Mutational analysis of a minibinder against a Flavobacteriales helix-turn-helix transcriptional regulator

The target was a helix-turn-helix transcriptional regulator from Flavobacteriales.

Target sequence: MNVVQNIKEIRTAKGINQDVIAEALSVDIAVISKIENGKRELKVNELSKIANCLGVDILYLFTYPKVFVDKESLPPNNDKISVTFEISPDKREHLLKLITGK

Starting minibinder sequence: DLDINIKYTYEVDEEDSAEAIRSLEEAVDLADEIKEKLSNEDTEVYQYIEGYSESDGVISLTIVVIIRRGSVTITVTINVRVRYKANQ

This is the structural model for those sequences.
Amino acid sequence: MNVVQNIKEIRTAKGINQDVIAEALSVDIAVISKIENGKRELKVNELSKIANCLGVDILYLFTYPKVFVDKESLPPNNDKISVTFEISPDKREHLLKLITGK
Amino acid sequence: DLDINIKYTYEVDEEDSAEAIRSLEEAVDLADEIKEKLSNEDTEVYQYIEGYSESDGVISLTIVVIIRRGSVTITVTINVRVRYKANQ
Repeated sequence: MNVVQNIKEIRTAKGINQDVIAEALSVDIAVISKIENGKRELKVNELSKIANCLGVDILYLFTYPKVFVDKESLPPNNDKISVTFEISPDKREHLLKLITGK
Repeated sequence: DLDINIKYTYEVDEEDSAEAIRSLEEAVDLADEIKEKLSNEDTEVYQYIEGYSESDGVISLTIVVIIRRGSVTITVTINVRVRYKANQ
């Protein structure tokens, strides 16, 4: 995925001009064009400002076009036996093997 | 009925905002990969984000993936912490 591409697509779909983002970031509109074209790095502290001016949750910048569910809309869960595993950060492939049944 | 809880913690130091954003993109991609690989007619997969915060060059992101098949529920909690050098 690509957050910069997602920002461009969200903005365009909502009909929001680059100048709205430029005002939110306090930069010239040319800077927004550079960000969207990959000529200027997006900064982490700019993400929340962009999400706010686009009217979306900051996490939607990452998940677009998918909308993750609200926790409260999940089906009810019955009482069960519970087991917990903690997995080291360098074990991404082991996580995938564990949950896919190897 | 069985509840399996898997906690995956990803903690990394990155050099700048661009690398930090890529680390966040990778965490969301992991959640999507889990859903893609596990979704089928007998398996329901749900995703939600429990939290996001950014302060003083540290990003914390928690993504939860719920996998339900029959009487078994697997909850994968992806805890991401990224430290990066802001404005450098």

All structures and binding outcomes described here were computational predictions, and none was measured.

The variant D1G+Q47R scored above the starting design and became the current lead. In the binder's first strand, Gly1 gave up the packing of Asp1 against target Lys80 but kept its backbone pairing with Ile81. In the second strand, Arg47 retained the glutamine's contacts with target Phe68 and Val69 and added a hydrogen bond to the Val67 backbone. That bond may have helped, although neither mutation was tested alone.

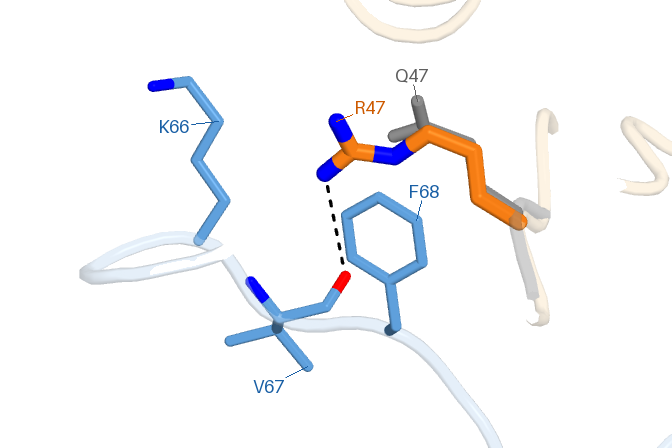
Q47R, with the old side chain in gray, the new one in orange and target Lys66, Val67 and Phe68 in blue. Each close-up shows one of several predicted models, with close polar atoms joined by dashes; the description keeps to bonds found in a majority of the models.

E26L+R47K ranked lower than the current lead and was dropped. In the binder's helix, Glu26 had only grazed target Arg92, whereas Leu26 hydrogen-bonded to it through the backbone. Binder Lys47 still lay against target Phe68, but lost the bonds to Val67 and Val69 and brought its positive charge near Lys66. Repulsion and poorer strand pairing could explain the decline.

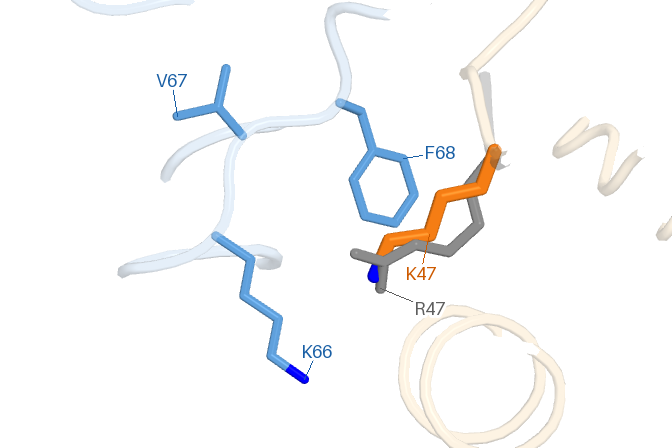
R47K beside target Lys66, Val67 and Phe68.

With L24D+E33K, the modelled interface deteriorated sharply. The variant could not be placed reliably on the target, so only the former contacts offered clues. In the binder's helix, Leu24 had rested on target Phe62, and Glu33 had formed a salt bridge with target Arg92 while touching Leu96. A carboxylate against an aromatic ring and a lysine facing an arginine were both plausible liabilities.

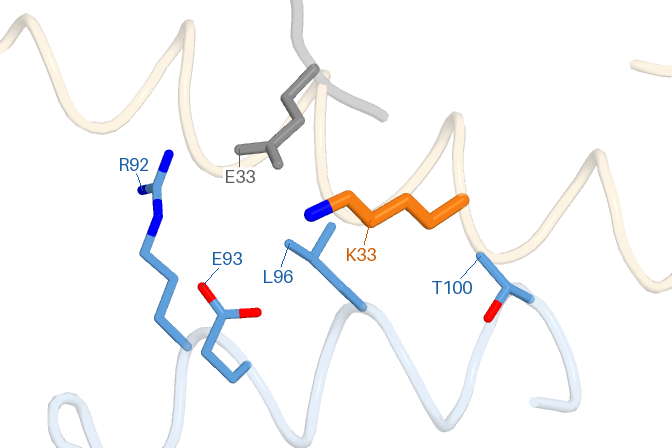
E33K superimposed on the earlier design's pose, with target Arg92, Glu93, Leu96 and Thr100.

E50D+I66V ranked higher, and both mutations joined the current lead. In the binder's second strand, Asp50 turned a marginal contact with target Lys71 into a salt bridge. In the third, Val66 settled against target Leu74, which the isoleucine had scarcely reached. Either the charge pairing or the closer hydrophobic fit could have been responsible.

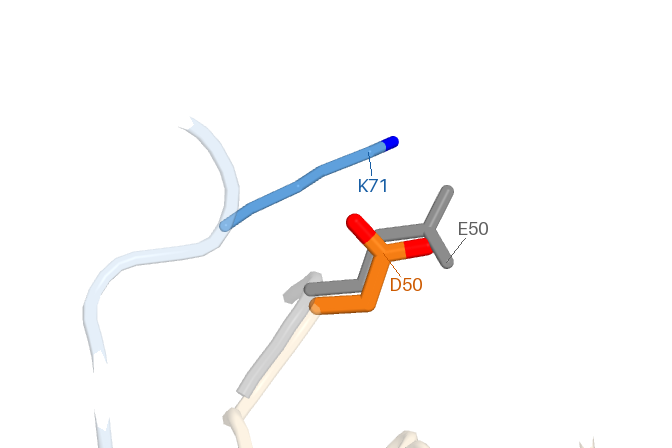
E50D with target Lys71.

L38M scored level with the current lead and was not kept. Met38, in the binder's helix, covered target Ile99 and Thr100 as leucine had, and binder Val76 also came against Ile99. The site appeared to accept either hydrophobic side chain.

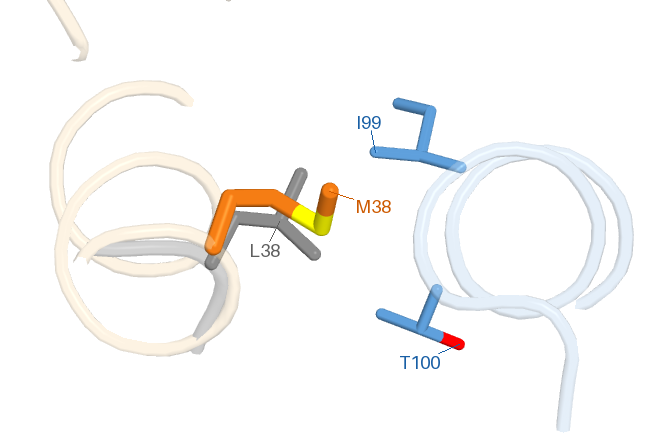
L38M next to target Ile99 and Thr100.

K37R+Y48M left the ranking essentially unchanged and was set aside. Arg37 in the binder's helix packed against target Leu96 and Thr100, where lysine had only brushed Leu96. In the second strand, Met48 preserved the tyrosine's contacts with target Val69, Lys71 and Leu74, suggesting that a ring was dispensable there. The salt bridge from binder Asp50 to target Lys71 disappeared at no net cost.

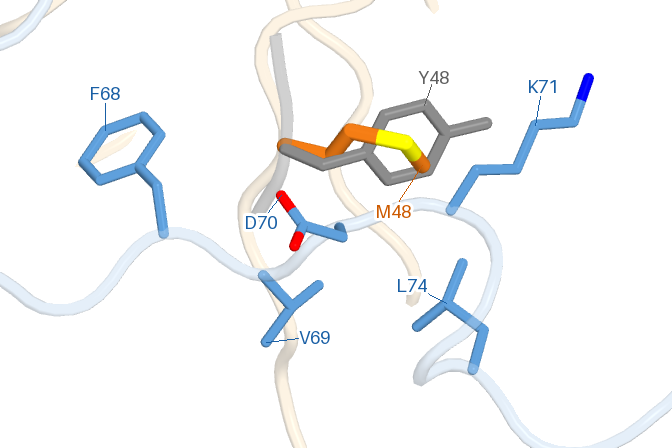
Y48M among target Phe68, Val69, Asp70, Lys71 and Leu74.

N5F+D29W scored far below the current lead. Phe5 maintained the pairing of the binder's first strand with target Val83 and Phe85, but replaced the asparagine's hydrogen bond to Ser82 with nonpolar contact. In the helix, Trp29 kept a bond to the backbone of target Met1 and also packed against that residue, while binder Glu25 and Val28 lost touch with it. The missing polar bond or crowding by the indole may have been costly.

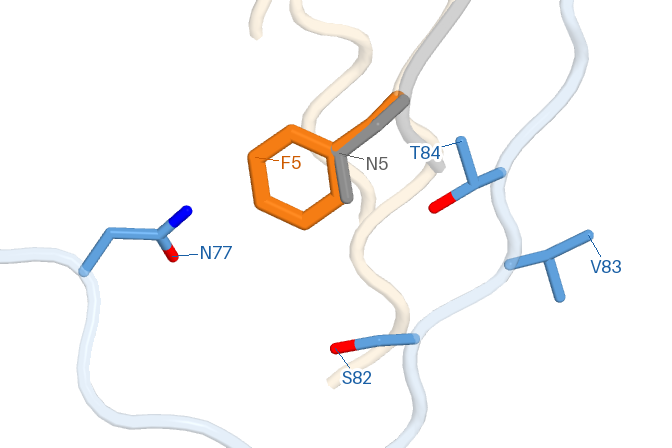
N5F with target Asn77, Ser82, Val83 and Thr84.

Y8F made little difference to the modelled interface and was not adopted. Without the hydroxyl, this first-strand binder residue lost its hydrogen bond to the backbone of target Pro89. The ring stayed among target Ile87, Pro89, Arg92 and Leu95 and also met Ser88, so the hydroxyl seemed to contribute little.

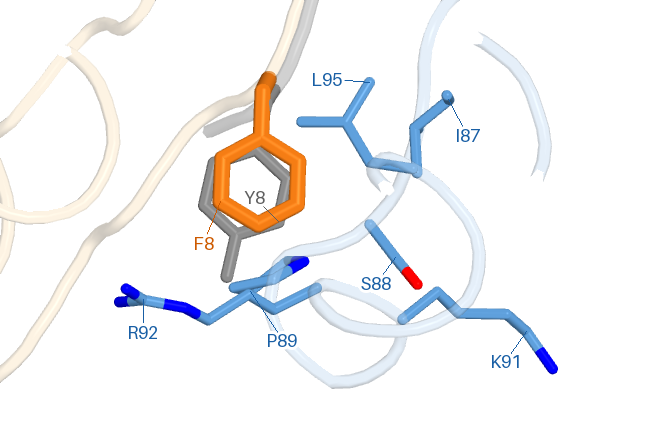
Y8F amid target Ile87, Ser88, Pro89, Arg92 and Leu95.

E25D+R47M ranked alongside the current lead, which was retained. In the binder's helix, Glu25 had contacted target Met1, Val3 and Phe62 and bonded to the Val3 backbone. The shorter Asp25 engaged target Asn2 and its backbone instead. Binder Met47 lost the bond to target Val67 but, unlike Lys47, stayed paired with Val69. Arginine therefore seemed replaceable, at least in this combination.

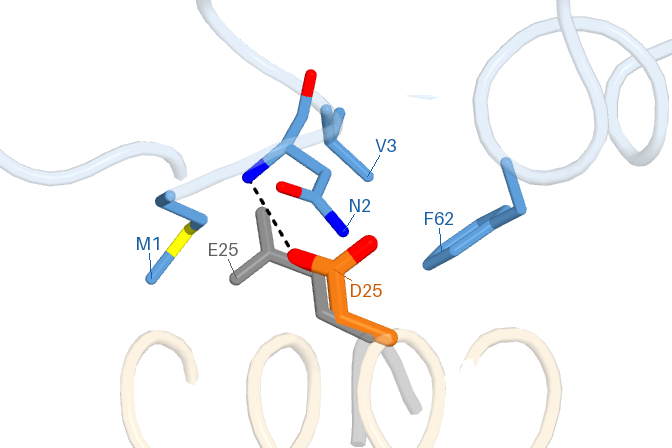
E25D near target Met1, Asn2, Val3 and Phe62.

I21L+Y52S ranked far lower, and no dependable pose was obtained. Ile21 in the binder's helix had nestled among target Val3, Leu42, Val44, Leu47 and Phe62, while second-strand Tyr52 had covered target Ile58 and Leu59. Serine would leave much of that nonpolar surface bare, and the different branching of leucine might fit poorly, but these effects could not be separated.

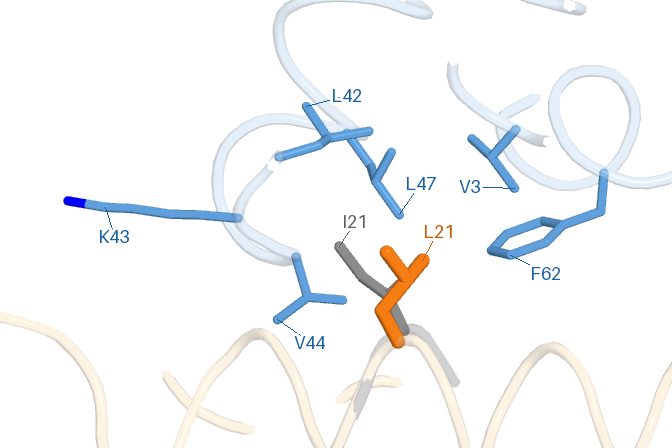
I21L with target Val3, Leu42, Val44, Leu47 and Phe62.

E54R scored about the same as the current lead and was not carried forward. Arg54, in the binder's second strand, leaned on target Val44, with which glutamate had made only slight contact. Tolerance of the reversal suggested that charge mattered little here.

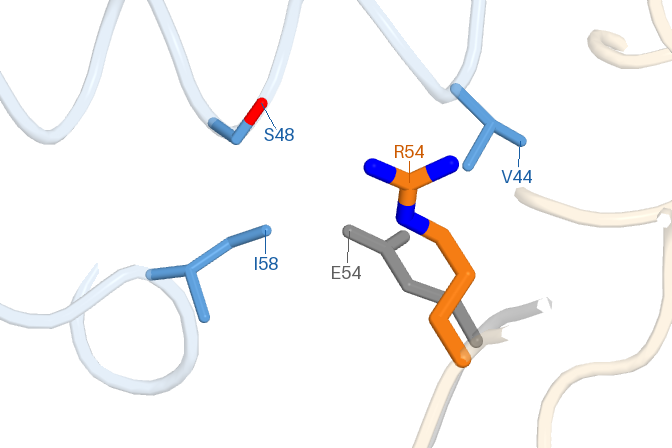
E54R beside target Val44, Ser48 and Ile58.

The modelled interface deteriorated markedly with T9R+K37Y. Arg9 in the binder's first strand, like threonine, remained at the fringe of target Ile87 and Pro89. Binder Tyr37 reached target Leu96 and Thr100, as the tolerated Arg37 had. Elsewhere, binder Ser17 lost its packing against target Val44, and binder Asp29 its bond to target Met1. These modest changes did not account for so large a drop.

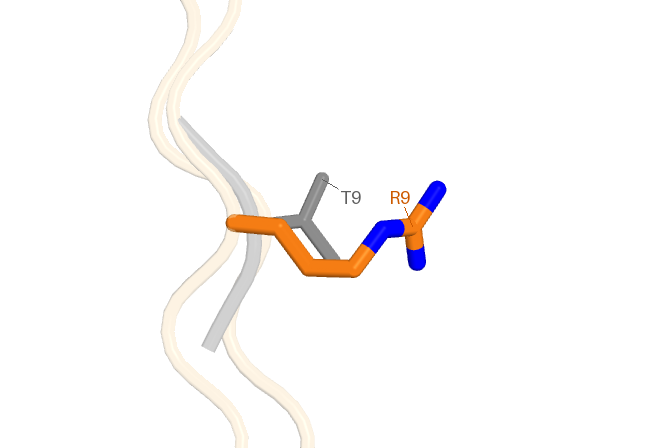
T9R, with no target residue near enough to be drawn.

A18V+E25R, both in the binder's helix, scored far below the current lead. Val18 touched target Glu41 just as alanine had. Arg25 stayed against target Phe62 but lost the packing with Met1 and Val3, and its hydrogen bond moved from the Val3 backbone to that of Met1. Arginine cannot accept hydrogen bonds from backbone amides as glutamate and aspartate can, which may have mattered, although the added bulk of Val18 could also have contributed.

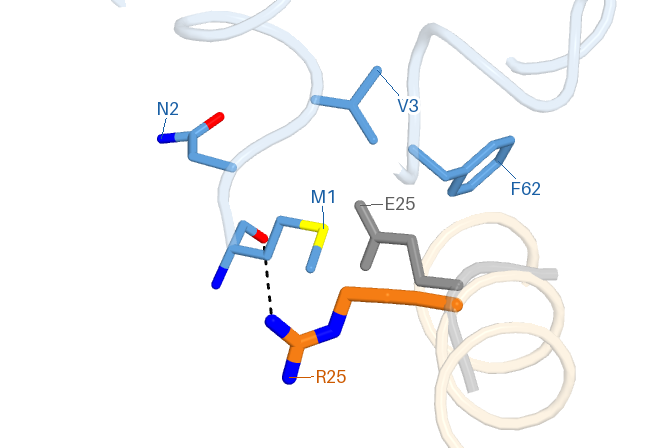
E25R with target Met1, Asn2, Val3 and Phe62.

E25I+E33L ranked much lower. Binder Ile25 retained packing against target Val3 and Phe62, and binder Leu33 against target Leu96. However, the hydrogen bond to the Val3 backbone and the salt bridge with target Arg92 were both gone. Hydrophobic contact apparently could not substitute for one or both carboxylates.

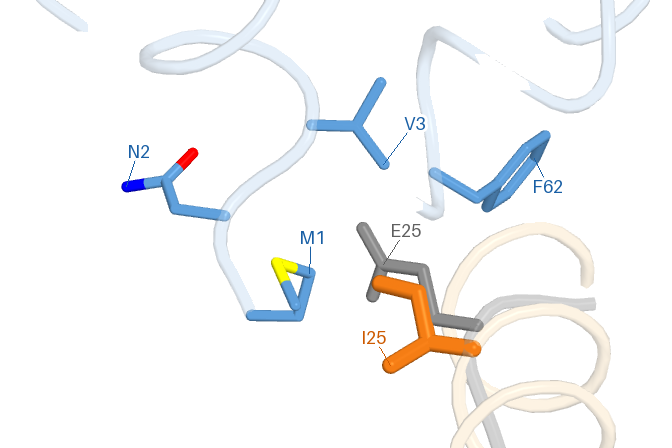
E25I alongside target Met1, Asn2, Val3 and Phe62.

With D3Y+D32W, the modelled interface deteriorated. Tyr3 kept the backbone pairing of the binder's first strand and gained contacts with target Asn77 and Lys80. In the helix, Trp32 lay against target Pro65 and Lys66 but forfeited the aspartate's salt bridge to Lys66. That bridge had also vanished in E25D+R47M without penalty, so poor accommodation of the large rings was another possible cause.

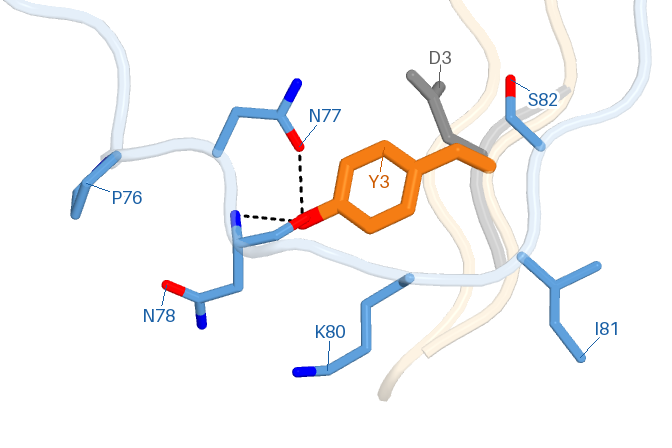
D3Y near target Asn77, Lys80, Ile81 and Ser82.

L30E+I63F scored below the current lead. Glu30 in the binder's helix added a salt bridge to the existing contact with target Arg92, and third-strand Phe63 closed the gap to target Phe68. Meanwhile, binder Ile34 parted from target Ile99, and binder Tyr8 and Arg47 lost their bonds to the backbones of target Pro89 and Val67, respectively. The local gains may have come at the expense of the overall fit.

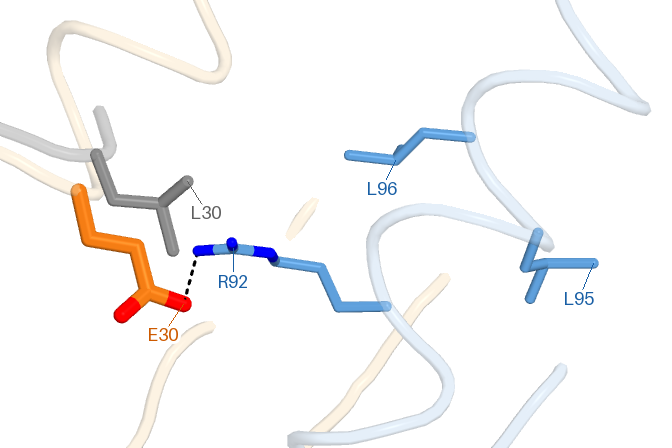
L30E with target Arg92, Leu95 and Leu96.

V28F improved the modelled interface and was incorporated into the current lead. Val28 in the binder's helix had packed only against target Met1, whereas Phe28 also reached Phe62, Thr63 and Phe68. The ring probably filled a largely hydrophobic recess too deep for valine. Elsewhere, binder Ile21 lost contact with target Val3, and binder Gly1 paired with the backbone of target Lys80.

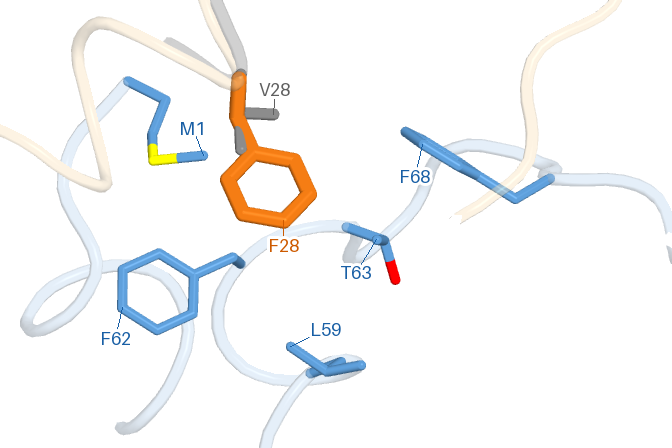
V28F among target Met1, Leu59, Phe62, Thr63 and Phe68.

The best design overall carried D1G+V28F+Q47R+E50D+I66V. It ranked far higher than the starting design, and its interface was predicted with confidence.

Final minibinder sequence: GLDINIKYTYEVDEEDSAEAIRSLEEAFDLADEIKEKLSNEDTEVYRYIDGYSESDGVISLTIVVVIRRGSVTITVTINVRVRYKANQ

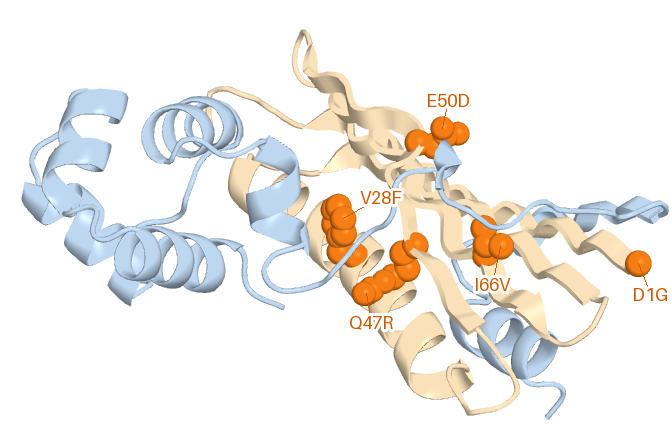
The final complex, with the target in pale blue, the binder in pale orange and side chains that differ from the start as orange spheres.

Taken together, the predictions favored a binder whose first strand paired with the target backbone from Lys80 to Ile87, with hydrophobic side chains at binder positions 2, 4 and 6, an aromatic ring at 8, and probably a small polar residue at 5 facing target Ser82. Along the helix, they favored nonpolar residues at 21, 24 and 28 for the surface around target Val44 and Phe62, and at 34 and 38 for target Ile99. Phenylalanine at 28 was the only gain traced to a single mutation. Acidic residues appeared preferable at binder position 25, beside the target's N-terminal backbone, and at 33, opposite target Arg92, although that evidence came from paired mutations.

In the binder's second and third strands, the favored arrangement had arginine, or possibly methionine, at 47 paired with target Val69, large hydrophobic residues at 48, 49 and 52, and valine at 66 against target Leu74. The role of binder Asp50 remained uncertain, since its salt bridge was absent from the final model. Changes to avoid, each seen only alongside another mutation, included putting polar side chains at binder positions 24 or 52, removing the acids at 25 or 33, placing lysine at 47, and introducing bulky aromatics at the polar positions 3, 5, 29 and 32.